# Editing an antibody Fv against a signal recognition particle protein

The target was a signal recognition particle protein from Hyphomicrobiales, possibly a single domain of it.

Target sequence: MADTNYDLAESLGNLIAAEEFCDLSYNQDAIASFIEQKVPADDLEFVNSLDTDILYASDQLSEMSGSRKTAFCTQIKRTAKHYGFSK

Starting Fv, numbered sequentially along each chain: VH: EVQLVESGGGLVQPGGSLRLSCAASGFTLSNYRIHWVRQAPGKGLEWVAYILSKLGRTDYADSVKGRFTISADTSKNTAYLQMNSLRAEDTAVYYCSRRLSPFFIGNGMAYWGQGTLVTVSS VL: DIQMTQSPSSLSASVGDRVTITCRASQAIDDDLAWYQQKPGKAPKLLIYAADYLQSGVPSRFSGSGSGTDFTLTISSLQPEDFATYYCQSTESPYTFGQGTKVEIK

Predicted starting complex, target first:
């Protein structure tokens, strides 16, 4: 029995939600590989949790503008690179 | 300025109850996981629980599951740790903490309160 | 559960020495590893996050390395203010801390 990794769902959801917000274009094969490596195949709840986290993050991002958006997107670029989703 | 202030510690008998508070300022508490970490006298750090109140998410260490309940009051920007059925091994300084940012699990706990001492003794 | 084992449990070193502390996870945790410094009577202070990123305000003599299961905290030139206990932590659930390494200036 696999426990859902809510930490990963939250972090990945935030990163995915930020792709369009920060004008990024992630490598979809890299994302797929990352999920396959980190998420047990029998974890059926992970996708639902990830969807929830994407929606939550998208709502939070809609309140962000100006210099705050710039600082946030700078962090997202570094994190996406760390996770291998971007060059 | 991000600040966390714990309160509510004290002396309690085994089997008793106590509620700790973690008052947050400088950020909206509901947008971040708020963690409780404890440290028994002369011992190392032990993670206890977290809450992400905006999504209603909580998790607990096995050692406290069923005895401790974490909650939050967003109108007061405060998290709580209700500790029931206390045991001698629960004696520790209890810290609340917040991650560096809400967005990545690799971020460590960058913000800590000063801690509040809980002593469980006959 | 993930177990985090630090080595050594304690060490003595002179000002200016290079100090290395290791942390081993019982299973792979990628880069999800943080290092903390704690002085007596104080809350822990974050030094390193994501295995090798230096937290703001932390002197550059501190560095982290490793991924997977084996991680290292290095102090390149030990200073008197570095006398403290150091902890590693998995930042994956259940967020397990290592048992700590006490560094004494000698």
């Amino acid at each position: 029995m696999a426990d859902t990794n809510y930490d990963l769902a939250e972090s990945l959801g935030n990163l995915i939600a930020a792709e369009e917000f920060c004008d990024l274009s992630y490598n979809q094969d890299a994302i797929a590989s990352f999920i396959e490596q980190k998420v047990p195949a029998d974890d059926l709840e992970f996708v639902n949790s990830l969807d929830t986290d994407i929606l939550y993050a998208s709502d939070q991002l809609s309140e962000m503008s100006g210099s705050r958006k710039t600082a946030f997107c700078t962090q997202i670029k570094r994190t996406a690179k760390h996770y291998g989703f971007s060059k | 300025e991000v600040q966390l202030v714990e309160s509510g510690g004290g002396l309690v008998q085994p089997g008793g109850s106590l509620r700790l508070s973690c008052a947050a300022s400088g950020f909206t508490l509901s947008n971040y996981r708020i963690h409780w970490v404890r440290q028994a006298p002369g011992k190392g750090l032990e993670w206890v629980a977290y809450i992400l109140s905006k999504l209603g998410r909580t998790d607990y260490a096995d050692s406290v599951k069923g005895r401790f309940t974490i909650s939050a009051d967003t109108s007061k920007n405060t998290a709580y740790l209700q500790m029931n059925s206390l045991r001698a091994e629960d004696t520790a300084v209890y810290y609340c903490s917040r991650r560096l940012s809400p967005f990545f699990i690799g971020n460590g706990m960058a913000y800590w309160g000063q801690g509040t001492l809980v002593t469980v003794s006959s | 559960d993930i177990q985090m084992t630090q080595s050594p449990s304690s060490l003595s070193a002179s000002v200016g020495d290079r100090v290395t502390i290791t942390c081993r996870a019982s299973q792979a945790i990628d880069d999800d590893l943080a290092w903390y410094q704690q002085k007596p009577g104080k809350a822990p202070k974050l030094l390193i996050y994501a295995a090798d990123y230096l937290q703001s305000g932390v002197p550059s003599r501190f560095s982290g390395s490793g991924s997977g299961t084996d991680f290292t905290l290095t102090i390149s030139s030990l200073q008197p203010e570095d006398f403290a206990t150091y902890y590693c932590q998995s930042t994956e659930s259940p967020y397990t801390f290592g048992q700590g390494t006490k560094v004494e200036i000698k």

Every structure and every effect on binding described here was predicted by computation, not measured.

## CDR-H3 and CDR-L1

The first step, VH F104K, was predicted to be beneficial. In CDR-H3, the phenylalanine had rested against target I76. The lysine instead lay along target D7, E10 and S11, with a backbone hydrogen bond to target N14. Its neighbours adjusted too: VH P102 met target Q60, and VH I105 traded packing on target D7 for contacts with S11 and N14. A positive side chain plausibly suited this acidic stretch of helix, though the loop's new fit may also have mattered. This design became the current lead.

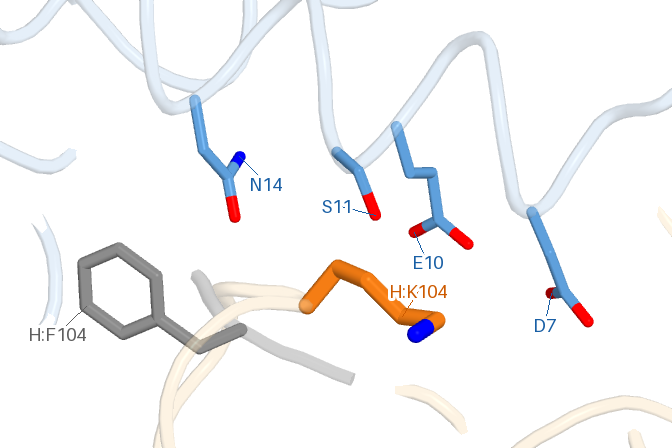
VH F104K, with the old side chain in gray laid onto the new pose, the new one in orange, and target D7, E10, S11 and N14 in blue. In every panel, a dashed line is a polar contact in that particular model; the discussion ignores those that don't recur across predictions.

VH G106L left predicted binding unchanged. The glycine had only grazed target Q75, whereas leucine packed against it, and VH K104 gained a hydrogen bond to target S11. The extra contacts brought no evident benefit, and the edit was not kept.

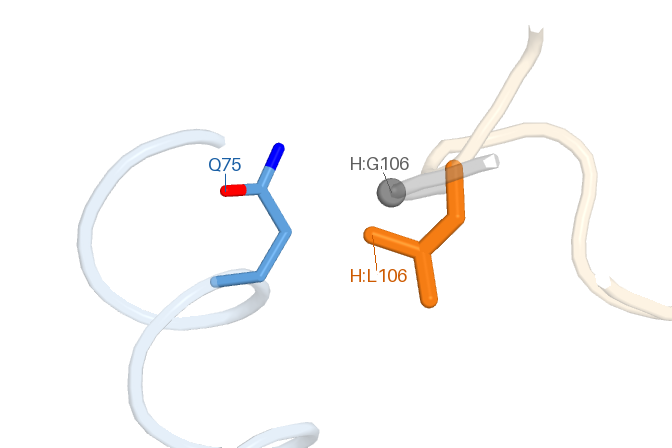
VH G106L beside target Q75.

In CDR-L1, VL D32N was predicted to be neutral. Neither aspartate nor asparagine made a lasting contact with the target, which may be why removing the charge mattered little. The current lead stayed as it was.

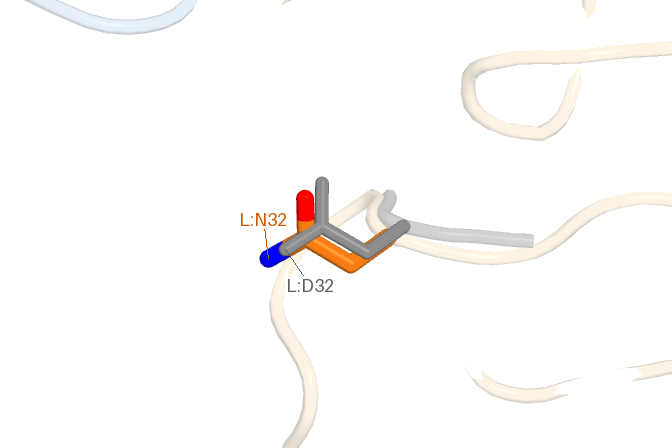
VL D32N, with no target residue near enough to draw.

## The heavy chain around target Y56

With VH L55Q in CDR-H2, the Fv was predicted to bind more weakly. Leucine had packed against target T52 and Y56. Glutamine kept the first contact and added a hydrogen bond to target D53, but lost the tyrosine. The polar bond apparently did not repay the loss of nonpolar packing on an aromatic ring, and leucine stayed.

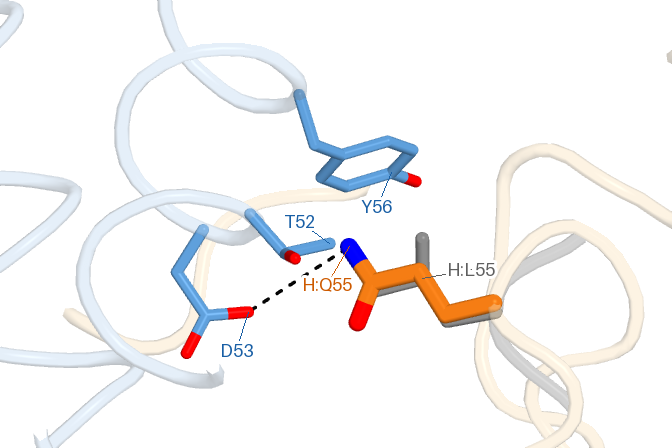
VH L55Q with target T52, D53 and Y56.

The next step paired VH N31S, in CDR-H1, with VH G106L, and was predicted to be harmless. Serine preserved the hydrogen bond to target Y56, as one might expect of a bond made through the backbone. The leucine now leaned on target F72, while VH I105 stopped packing against target S11. Neither edit was carried forward.

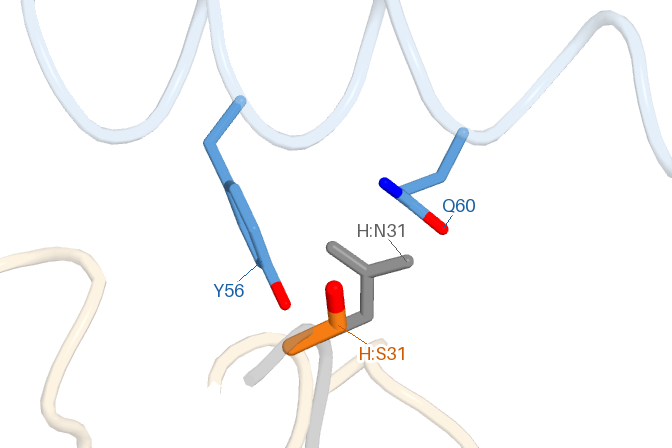
VH N31S near target Y56 and Q60.

Combining VH N31S with VH F103I reduced predicted binding. The serine again held its backbone bond. VH F103 had nestled among target N14, A57, Q60, L61, M64 and F72, and isoleucine, though it picked up target Y56, no longer reached N14, L61 or M64. VH K104 and I105 also shed contacts. A smaller, branched side chain filling the pocket poorly seemed the likely cause, but VH F103I was not tried alone. Both edits were dropped.

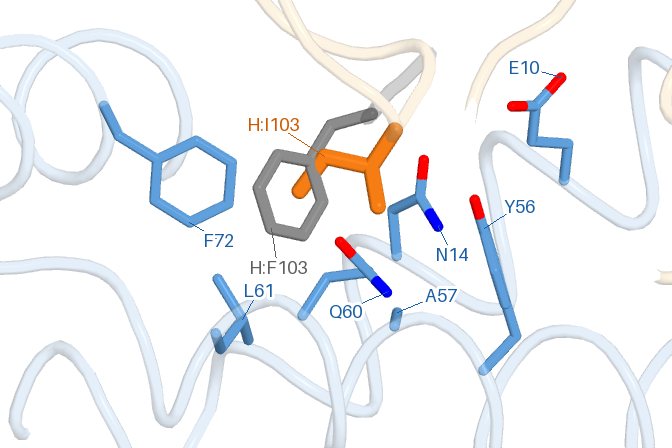
VH F103I among target N14, Y56, A57, Q60, L61 and F72.

## CDR-L2 and CDR-H2

VL D52Q was predicted to be deleterious. This CDR-L2 aspartate had formed a salt bridge with target R78, which the neutral glutamine only brushed. VL A50 also lost its backbone hydrogen bond to that arginine. A new hydrogen bond from VL Y53 to target R78 seemed a poor substitute for a pair of opposite charges, and the aspartate was retained.

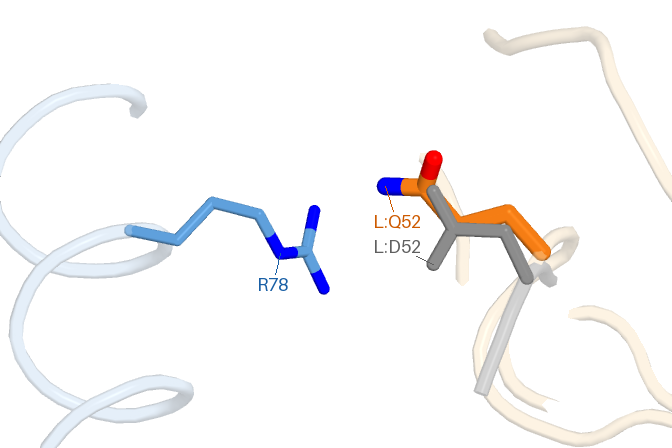
VL D52Q beside target R78.

Predicted binding was unchanged by VH L55I. Like leucine, isoleucine packed against target T52 and Y56. Elsewhere, VH L52 reached target Y56 and VH I105 reached target L15. Set beside the glutamine result, this suggested that nonpolar character mattered more here than exact shape. The current lead kept its leucine.

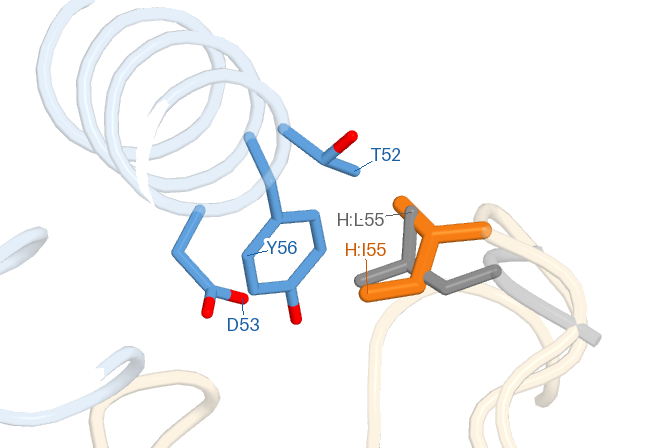
VH L55I with target T52, D53 and Y56.

## The CDR-H3 pocket and the heavy-chain arginines

Together, VH R33N and VH F103A were predicted to be very harmful. In the current lead, VH R33 of CDR-H1 made salt bridges with target D7 and E10, while VH F103 filled its pocket. The variant could not be placed reliably on the target, so its contacts were unknown. Losing the charge, the ring or both could have been responsible, and the pair was discarded.

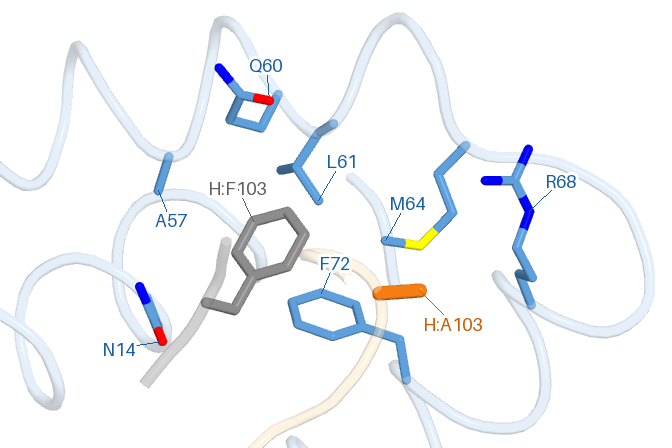
VH F103A laid onto the earlier design's pose, with target N14, A57, Q60, L61, M64, R68 and F72.

VH F103H, on its own, sharply reduced predicted binding. Again, no trustworthy arrangement of the complex emerged. Histidine is aromatic, but it is smaller and much more polar than phenylalanine, probably a poor match for a pocket lined by target A57, L61, M64 and F72. Having a ring was evidently not enough, and phenylalanine stayed.

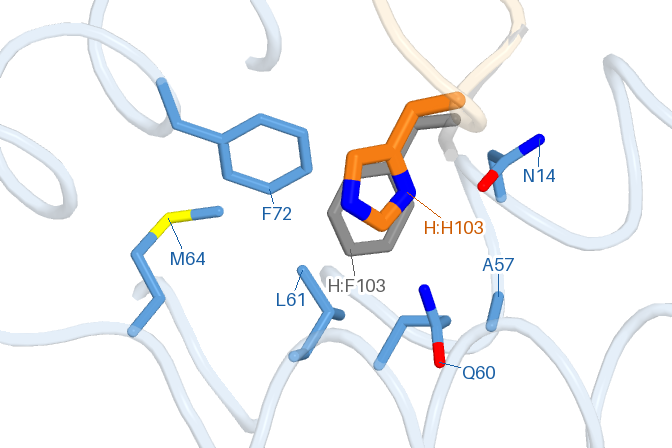
VH F103H with target N14, A57, Q60, L61, M64 and F72.

After VH R57T, the Fv was predicted to bind far more weakly. This CDR-H2 arginine had packed against target Y6 and formed a salt bridge with target D53, while threonine held no stable contact. It presumably lacked both the reach and the charge for that role, and the edit was rejected.

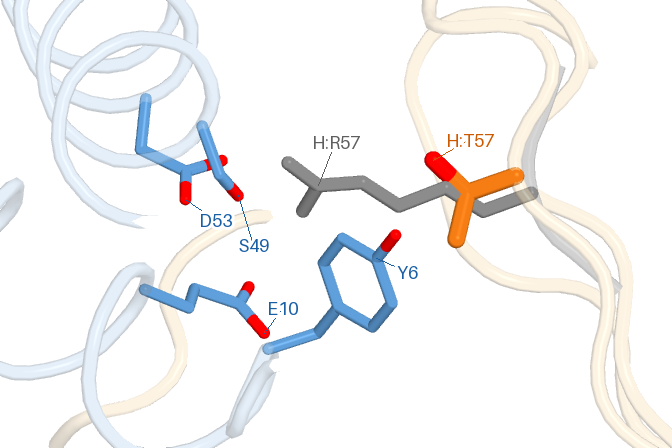
VH R57T with target Y6, E10, S49 and D53.

## The light-chain framework

VL Y49L was predicted to be strongly deleterious. This framework tyrosine had only skimmed target Q75, and leucine made no lasting contact. VL Y53 lost its packing on target R78, and VH R57 exchanged packing on target Y6 for a hydrogen bond to target S49. These shifts did not readily explain so large an effect. The tyrosine, which was kept, may have been supporting the neighbouring loops.

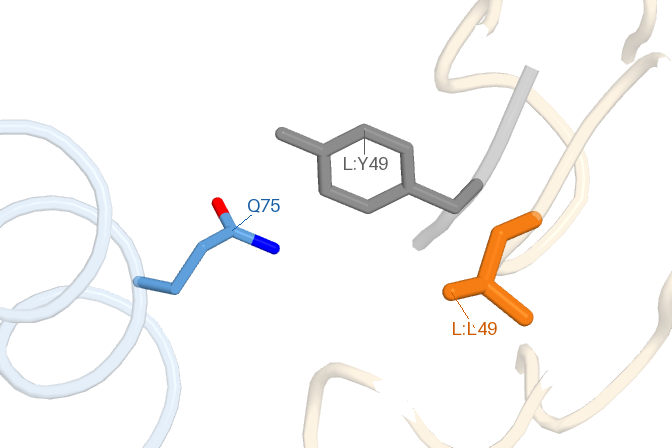
VL Y49L near target Q75.

## CDR-H3 opposite target E10

VH R99M improved predicted binding. The arginine had formed a salt bridge with target E10, whereas methionine had no persistent target contact. Target D7 also lost its salt bridge with VH R33 and its hydrogen bond with VL Y95. In return, VH R57 gained a hydrogen bond to target S49, and VH I105 packed against target L15.

The contacts alone did not account for the gain. One possibility was that, with VH R33 and K104 already near target E10, another positive charge crowded the site. The design with VH F104K and R99M became the current lead.

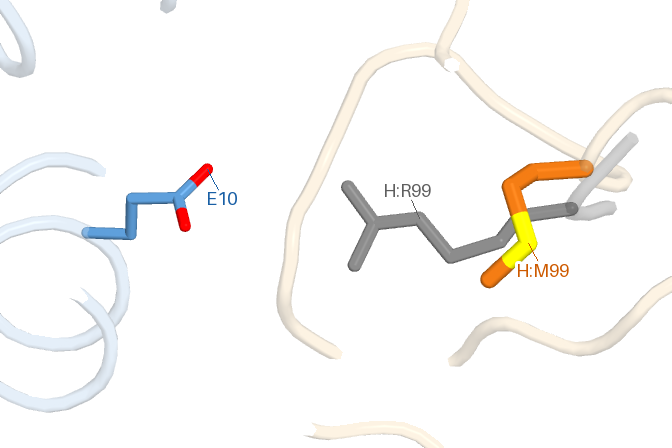
VH R99M opposite target E10.

## The loops facing target Y56 and R78

With VH K54S and VL A50G made together, the Fv was predicted to bind more tightly. In CDR-H2, the lysine had packed against target Y56 and formed a salt bridge with target D59, while serine barely reached the tyrosine. In CDR-L2, the alanine had only grazed target Q75, while glycine made a backbone hydrogen bond to target R78. VL D30 also gave up a hydrogen bond to target H82 and gained packing on target Y83.

Glycine may have let the light chain settle closer to that helix, but neither edit was tried alone, so neither could take the credit. Both joined the current lead.

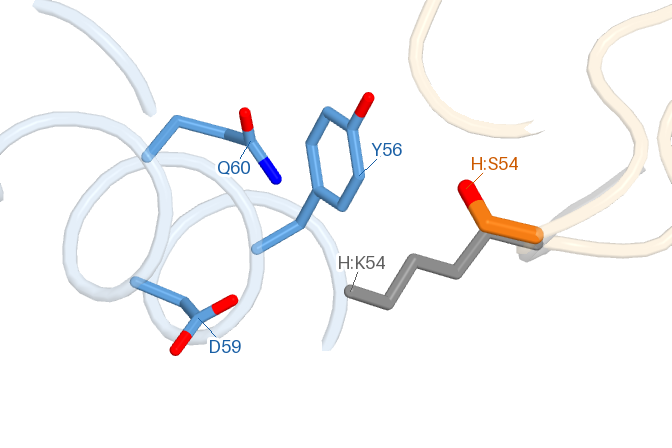
VH K54S with target Y56, D59 and Q60.

VH N31S and VH G106L were then applied to this current lead, and predicted binding was greatly reduced. Serine kept the backbone bond to target Y56, leucine packed against target Q75, and VH R57 gained a salt bridge with target E10. However, VH I105 lost target Q75 and T79, and VL D30 lost a hydrogen bond to target Y83.

The leucine may have displaced VH I105, although this step did not separate the two edits. The same pair had earlier been predicted to be harmless, so its effect appeared to depend on the surrounding sequence. It was not kept.

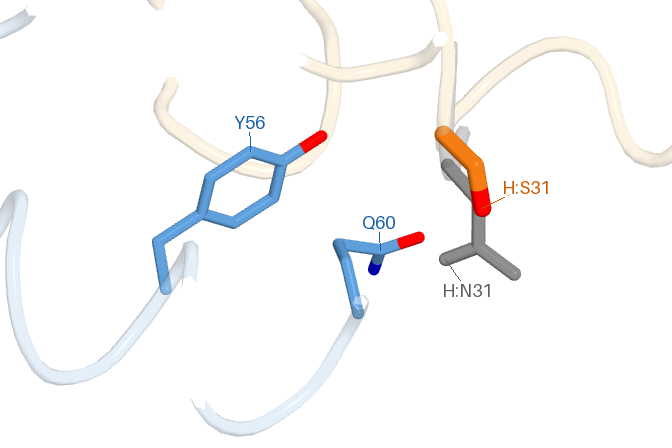
VH N31S beside target Y56 and Q60.

VL D31S, in CDR-L1, was predicted to be neutral. The aspartate had formed a salt bridge with target R78, and serine made no steady contact in its place. That bridge may have been dispensable because VL D52 also paired with the arginine. The current lead was left unchanged.

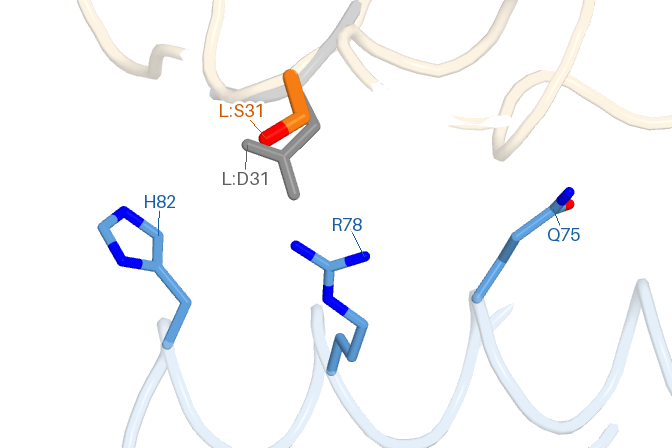
VL D31S with target Q75, R78 and H82.

## The interface as a whole

The best design carried VH K54S, R99M and F104K together with VL A50G. It was predicted to bind far more tightly than the starting Fv, and its interface was modelled with confidence.

Final Fv: VH: EVQLVESGGGLVQPGGSLRLSCAASGFTLSNYRIHWVRQAPGKGLEWVAYILSSLGRTDYADSVKGRFTISADTSKNTAYLQMNSLRAEDTAVYYCSRMLSPFKIGNGMAYWGQGTLVTVSS VL: DIQMTQSPSSLSASVGDRVTITCRASQAIDDDLAWYQQKPGKAPKLLIYGADYLQSGVPSRFSGSGSGTDFTLTISSLQPEDFATYYCQSTESPYTFGQGTKVEIK

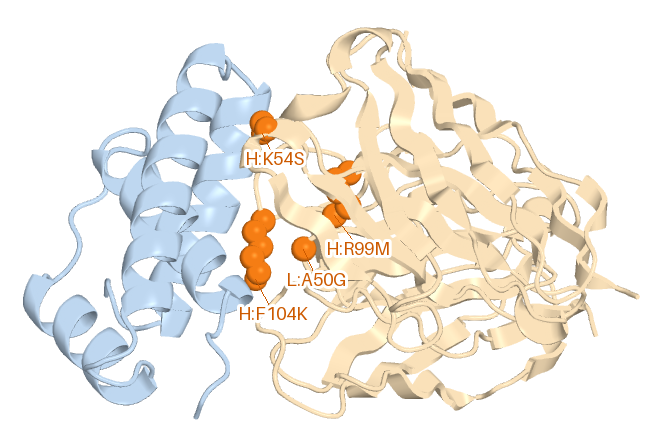
The whole final complex, with the target in pale blue, the binder in pale orange and the side chains that differ from the start as orange spheres.

The predictions favored an interface centred on CDR-H3. They called for phenylalanine at VH 103, in the largely nonpolar pocket around target L61, M64 and F72, and for lysine at VH 104, along acidic target D7 and E10. VH I105, never edited, packed broadly beside them. Around this core, they favored leucine or isoleucine at VH 55 against target Y56, arginine at VH 57 for target D53, aspartate at VL 52 for target R78, and the framework tyrosine at VL 49. Methionine was preferred to arginine at VH 99, and the small residues at VH 54 and VL 50 were favored as a pair.

The predictions argued against a smaller or more polar residue at VH 103, a polar one at VH 55, and the loss of charge at VH 57 or VL 52. In the final sequence, they also disfavored combining VH N31S with G106L. Salt bridges were best judged one at a time: those from VH K54, VH R99 and VL D31 appeared expendable, and adding contacts did not reliably improve predicted binding.